An exposed valine lies on a strand of the target, a cyanovirin-N domain-containing protein from Erythrobacteraceae. Around it spreads the binding site, a largely nonpolar face of strands with charged residues at its rim and a short helix alongside. The binder is a nanobody. Every structure here is modelled, and every verdict on binding is a prediction drawn from that model rather than a measurement.

Target sequence: MLFLSVLLAAPLANQAVDSQRYSGDCIYPPELAKRAPETLLLTCQRAEITATSIAFGLAGWDVETRFHGRFDGNRLDLDSVTLTNGRTVAVRGLCQVSYANSRVSTIACTAVSDAEGSLAVNFVRLG

Starting nanobody: EVQLVESGGGLVQAGGSLRLSCVASGIDNFYGYHAWYRQPPGNERDWVATIIIDRTYYADSVKGRFTVSRDNAKNTLYLQMNSLEPEDTATYYCWDFPSQIWGQGTLVTVSS

A model of the two together, with the target as the first chain:
Amino acid sequence: MLFLSVLLAAPLANQAVDSQRYSGDCIYPPELAKRAPETLLLTCQRAEITATSIAFGLAGWDVETRFHGRFDGNRLDLDSVTLTNGRTVAVRGLCQVSYANSRVSTIACTAVSDAEGSLAVNFVRLG
Amino acid sequence: EVQLVESGGGLVQAGGSLRLSCVASGIDNFYGYHAWYRQPPGNERDWVATIIIDRTYYADSVKGRFTVSRDNAKNTLYLQMNSLEPEDTATYYCWDFPSQIWGQGTLVTVSS
Repeated sequence: MLFLSVLLAAPLANQAVDSQRYSGDCIYPPELAKRAPETLLLTCQRAEITATSIAFGLAGWDVETRFHGRFDGNRLDLDSVTLTNGRTVAVRGLCQVSYANSRVSTIACTAVSDAEGSLAVNFVRLG
Repeated sequence: EVQLVESGGGLVQAGGSLRLSCVASGIDNFYGYHAWYRQPPGNERDWVATIIIDRTYYADSVKGRFTVSRDNAKNTLYLQMNSLEPEDTATYYCWDFPSQIWGQGTLVTVSS
């Protein structure tokens, strides 16, 4: 199925697309890493949106970080994150999917865990 | 469109207190990663405080004197500033991580 994409969160976004992968980069303001040393800023080149999760990986997708939760419109309210080592940890937080011209433009995630600290992602789609 | 508007700045004597507010509009959610920065006259913008979900972090120079908080129902970020010193004189800005947007700033002047 290549019609219209369901994970774009359009009014008819349920066009039966199980997942959607996007190419891009995780991009941050130059000073953010220096000012938020307690927060892991994810490096990424790919993102994937499913009905209940958003994941980020490098170009080869050999490993991934996957944020799990429940969508409310364009916001994924988080319950857990599966880390690149395969461990799943409980978190509080959200991912926000933003659109430009009816296409996914950015995905921003923020999560906190008692065990793993804080994690932030700012994925910007290319093309 | 996303907008952040700071308020609550003004002139205050050393030892005094102020509460800054940052009201957000055009944001789908206001529960996440927000921060306060300040720019002293003639200087670079410096980090002051961060709230990430329910965790808070502070620059060493303000620990114990400043408190960051958020009211998600009002889309408002706060900075309670106590025991103000002349060195706290600056324009204070709020910042929203998902949008990467800054507010316009509110000036705080602490007189000795």

Numbering runs sequentially along each chain, not by an antibody scheme. The valine is target V112, and the binder's CDR2 loop covers it. CDR1 lies by target R75 and L94, while CDR3 reaches target Y28, L32 and A120. All mutations are in the binder. Each variant is built on and compared with the reference, the best design so far.

What does I53F do in CDR2? It is expected to hurt. Binder I53 rests against target G93, T110 and V112, and a rigid ring may fit there less well than isoleucine. The variant cannot be placed reliably on the target, so this remains an inference.

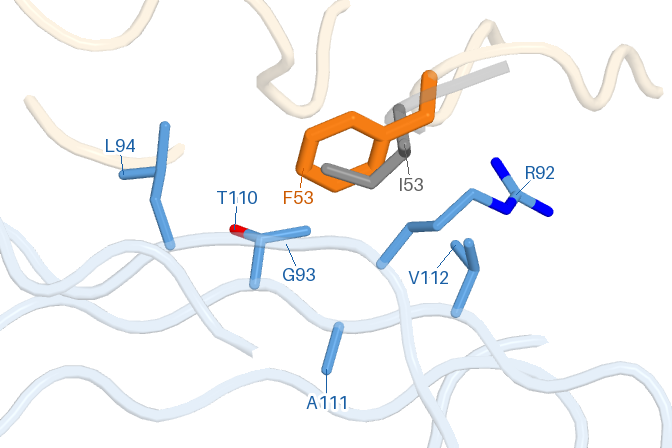
I53F beside target G93, T110 and V112, with the old side chain gray, the new one orange and target residues blue. The close-ups each come from a single predicted structure, whose polar contacts are dashed; only those that persist from model to model count as bonds in the text.

How does I53T fare together with G32R in CDR1? This pair is also expected to hurt. Binder G32 only grazes target L94 and T110, so arginine may bring too much bulk and charge, while threonine offers target V112 less nonpolar surface than isoleucine. The modelled placement is again uncertain, and neither mutation can be singled out.

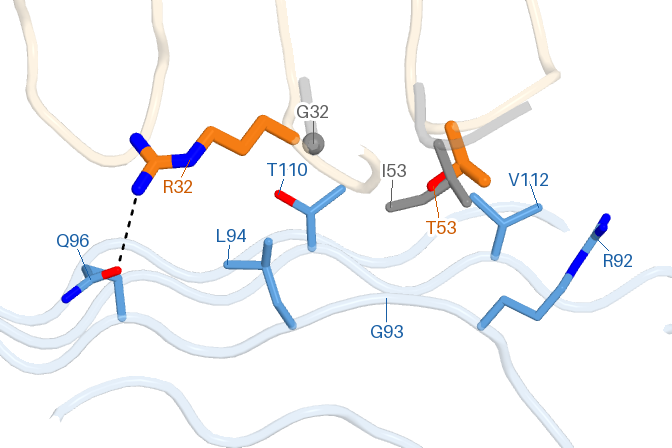
G32R and I53T near target G93, L94, T110 and V112.

What follows from N29D in CDR1? It is expected to help greatly, and the variant becomes the reference. Binder N29 lies against target R75 and hydrogen-bonds to target Q96. Aspartate, similar in size but negative, forms a salt bridge with that arginine, the likely source of the gain. New framework contacts may contribute too: binder Y37 meets target E31 and the backbone of K34, and binder E44 pairs with that lysine's charge.

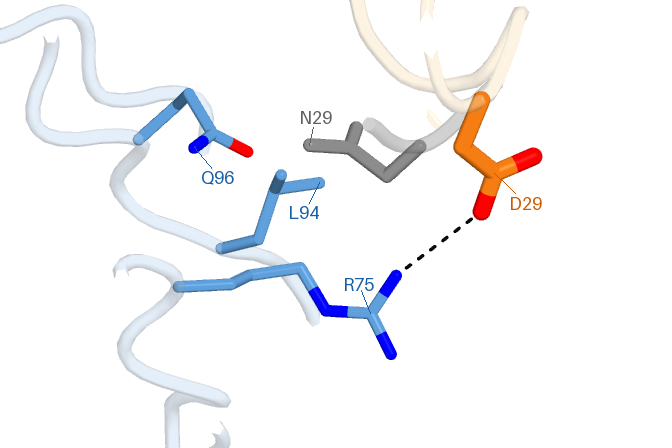
N29D with target R75, L94 and Q96.

What happens with P98F in CDR3? The mutation is expected to help and is carried forward. Proline scarcely reaches target A108 and N122, whereas phenylalanine lies across target L94, Q96, A108, C109 and T110. Binder F97 also gains contact with target T110. The longer side chain probably covers strand surface that proline leaves open.

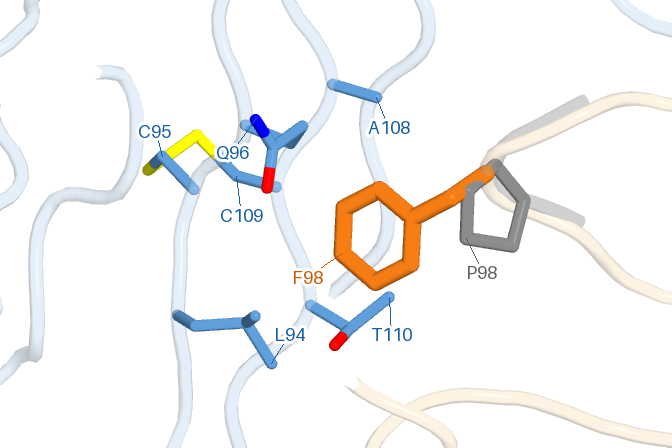
P98F with target L94, Q96, A108, C109 and T110.

What if CDR2 takes D54T and R55V? Together they are expected to hurt badly. The salt bridge from binder D54 to target R92 gives way to a hydrogen bond. Valine at 55 still touches target V112 and removes a positive charge near target R92, but it loses arginine's bonds to target D114 and the S113 backbone. Framework bonds to target K34 also disappear. These polar losses seem to outweigh any relief from repulsion.

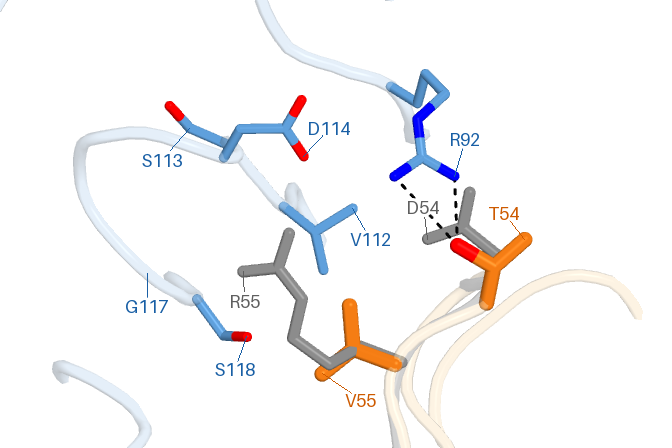
D54T and R55V with target R92, V112, S113 and D114.

How do I52A and F97I work out? They are expected to hurt a great deal. Alanine at 52 nearly loses touch with target V112. Binder F97 spans target Y28, L32, T110 and A120 through N122, but isoleucine keeps only A120 and N122, and neighbouring binder F98 loses some packing as well. Both mutations shrink a nonpolar side chain, and either could account for the result.

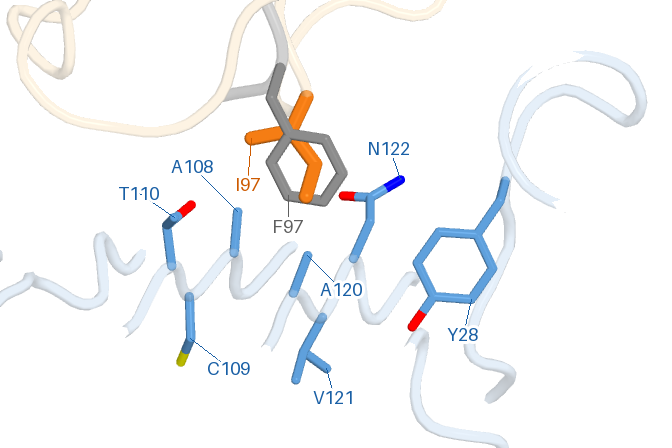
F97I with target Y28, T110, A120, V121 and N122.

What about I52D combined with F98W? This variant is expected to hurt severely too. Aspartate at 52 stays against target V112 and hydrogen-bonds to target T110 and S118, yet partly burying a charge may cost more than those bonds return. Tryptophan keeps most of phenylalanine's contacts but misses target C109. Elsewhere, binder Y33 leaves target A120 and some bonds to target K34 break, so the cause is unresolved.

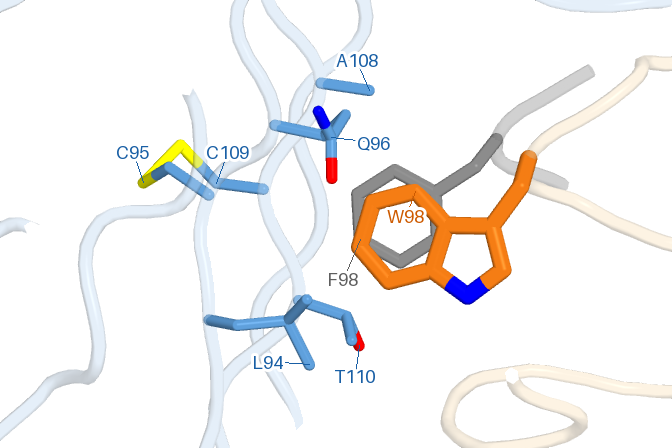
F98W with target L94, Q96, A108, C109 and T110.

What do I52Q and Y57Q do in CDR2? Little difference is expected, and the reference stays. Glutamine at 52 keeps contact with target V112 and adds hydrogen bonds to target T39, T110, S118 and the L119 backbone. Glutamine at 57 still meets target A36 and E38 but drops tyrosine's bond to target S118. The mutations may offset each other, or the new bonds may merely replace bonds to water.

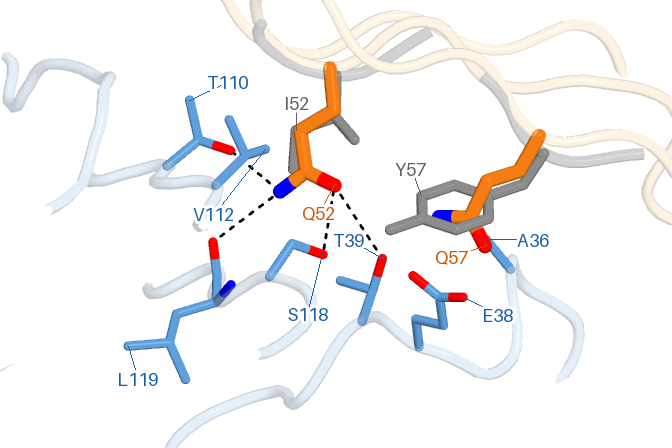
I52Q and Y57Q with target A36, E38, T39, T110, V112 and S118.

How does I53F behave on the present reference? Here it is expected to hurt sharply. Isoleucine fits against target R92, G93 and V112, while phenylalanine loses the arginine. Both side chains are hydrophobic, so shape appears to matter at this spot.

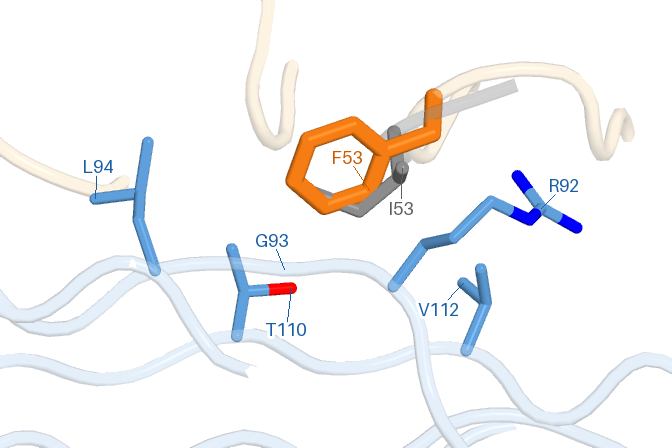
I53F with target R92, G93 and V112.

What comes of D29N with Y31D? The pair is expected to help and becomes the new reference. Binder Y31 only brushes target R75 and L94, whereas aspartate there takes over the salt bridge to R75. The restored binder N29 hydrogen-bonds to target R75 and Q96 and leans on target L94. Moving the charge along CDR1 apparently preserves the ion pair while freeing position 29 for other contacts.

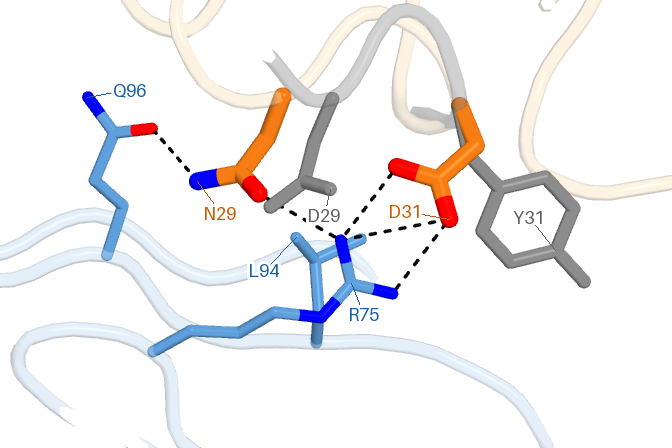
D29N and Y31D with target R75, L94 and Q96.

What is the effect of G32S? It is expected neither to help nor to hurt, and is not kept. Serine, like glycine, makes only glancing contact with target L94 and T110. There seems to be room for a small side chain but little for it to do.

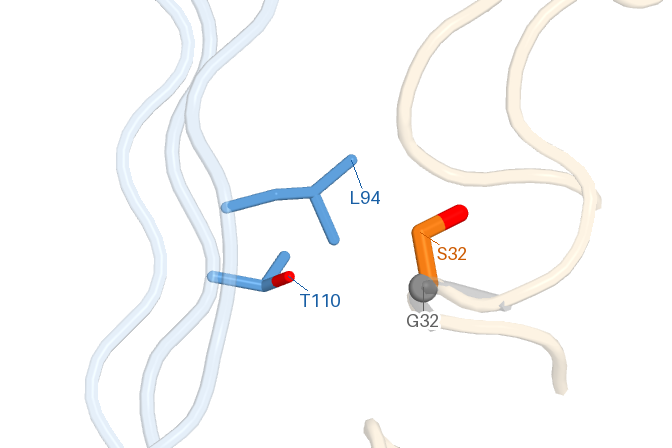
G32S with target L94 and T110.

How does D28S compare? Predicted binding is about the same, so aspartate stays. Either residue only skims target Q96, which suggests that this negative charge, lacking a partner, adds little.

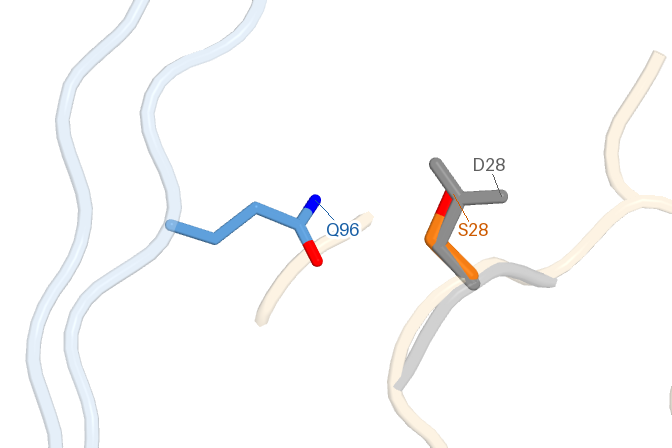
D28S with target Q96.

What happens when Y57K comes with S99T? The combination is expected to hurt. Binder Y57 lies against target A36 and E38 and hydrogen-bonds to target S118. Lysine keeps the alanine contact and forms a salt bridge with the glutamate, but gives up the ring and the hydrogen bond. Position 99 has no lasting target contact either way, so the lysine is the likelier cause, though an effect on CDR3 shape is possible.

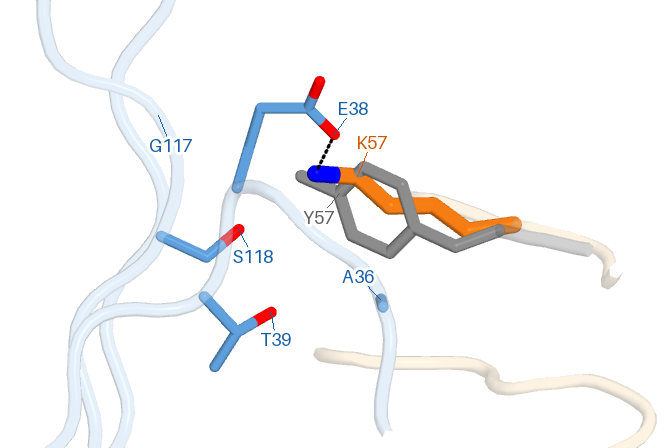
Y57K with target A36, E38 and S118.

Where do D31T and R55G lead? They are expected to hurt heavily. Threonine at 31 gives up the salt bridge to target R75, and binder N29 loses its hold on target R75, L94 and Q96. Glycine at 55 abandons target V112 and the backbone bonds to target S113 and G117. CDR1 and CDR2 both lose contacts, so their shares cannot be separated.

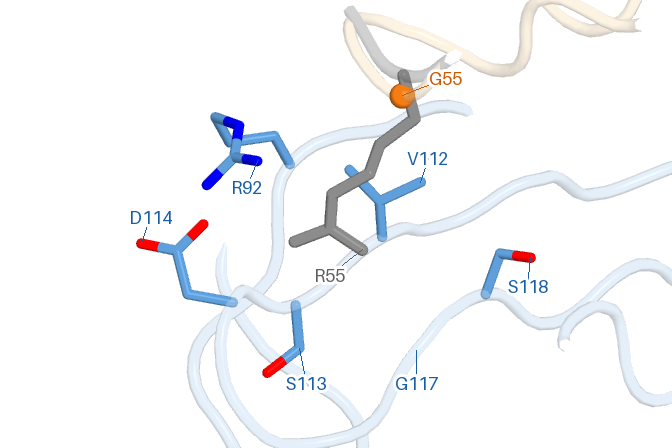
R55G with target R92, V112, S113 and G117.

What does F98Q change? The expected effect is neutral, and phenylalanine is retained. Glutamine still lies against target L94 and A108, and hydrogen-bonds to target T110 and the A108 backbone. Those bonds plausibly make up for the lost packing, so a ring does not appear essential here.

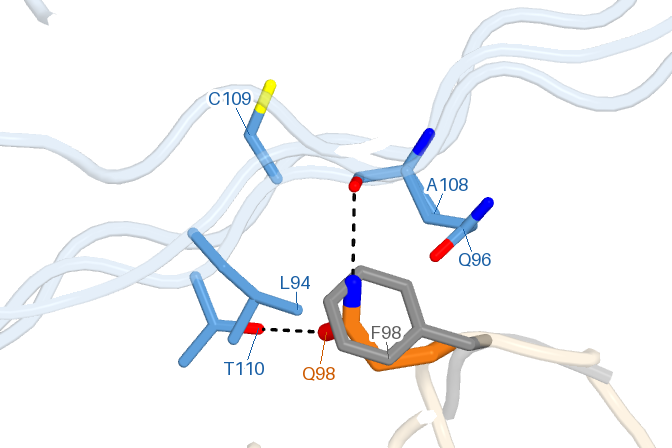
F98Q with target L94, A108 and T110.

And how does T56I turn out? No real change is expected, and the reference stands. Neither side chain makes lasting contact with the target, so the added nonpolar surface probably has nothing to cover.

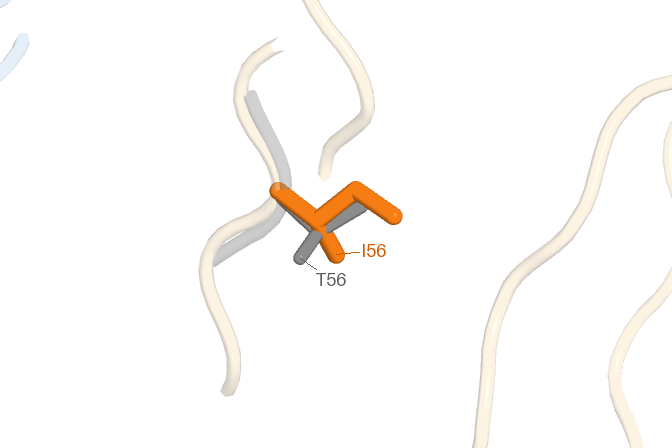
T56I, with no target residue near enough to be drawn.

The best design overall carries Y31D and P98F, with position 29 back to its original asparagine. It is predicted to bind far better than the starting nanobody, and its interface is modelled with confidence.

Final nanobody: EVQLVESGGGLVQAGGSLRLSCVASGIDNFDGYHAWYRQPPGNERDWVATIIIDRTYYADSVKGRFTVSRDNAKNTLYLQMNSLEPEDTATYYCWDFFSQIWGQGTLVTVSS

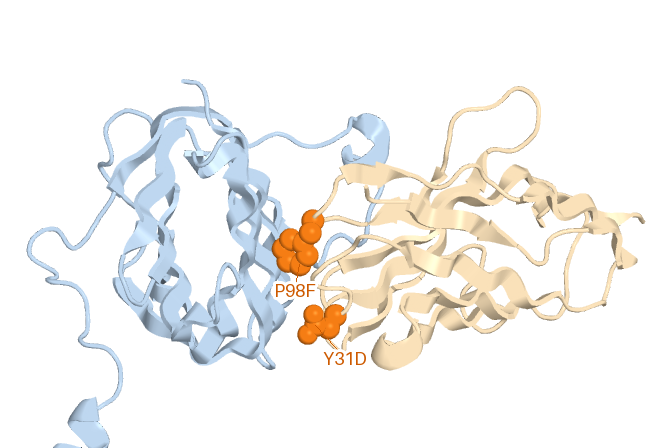
The whole final complex, with the target pale blue, the binder pale orange and the side chains from Y31D and P98F as orange spheres.

For this target, the predictions favor an acidic CDR1 side chain that reaches target R75. Aspartate at binder 29 serves, and aspartate at 31 with asparagine at 29 serves better. They also favor a side chain at binder 98 long enough to cover target L94 and A108, whether phenylalanine or glutamine.

The rest of the favored interface combines close packing with a polar rim. Binder I53 sits against target V112, and the ring of binder F97 spans helix and strands. Binder D54 pairs with target R92, binder R55 bonds to the target backbone, binder Y57 covers target A36 and E38, and acidic framework residues meet target K34. Support for keeping binder 54, 55, 57 and 97 comes only from paired mutations.

The predictions argue against phenylalanine at binder 53. Less certainly, they argue against arginine at 32, alanine or aspartate at 52, threonine at 53, lysine at 57, a smaller residue at 97, and stripping the polar contacts from 31, 54 and 55. The mutations tried at binder 28 and 56, and serine at 32, hardly engage the target and offer no predicted gain.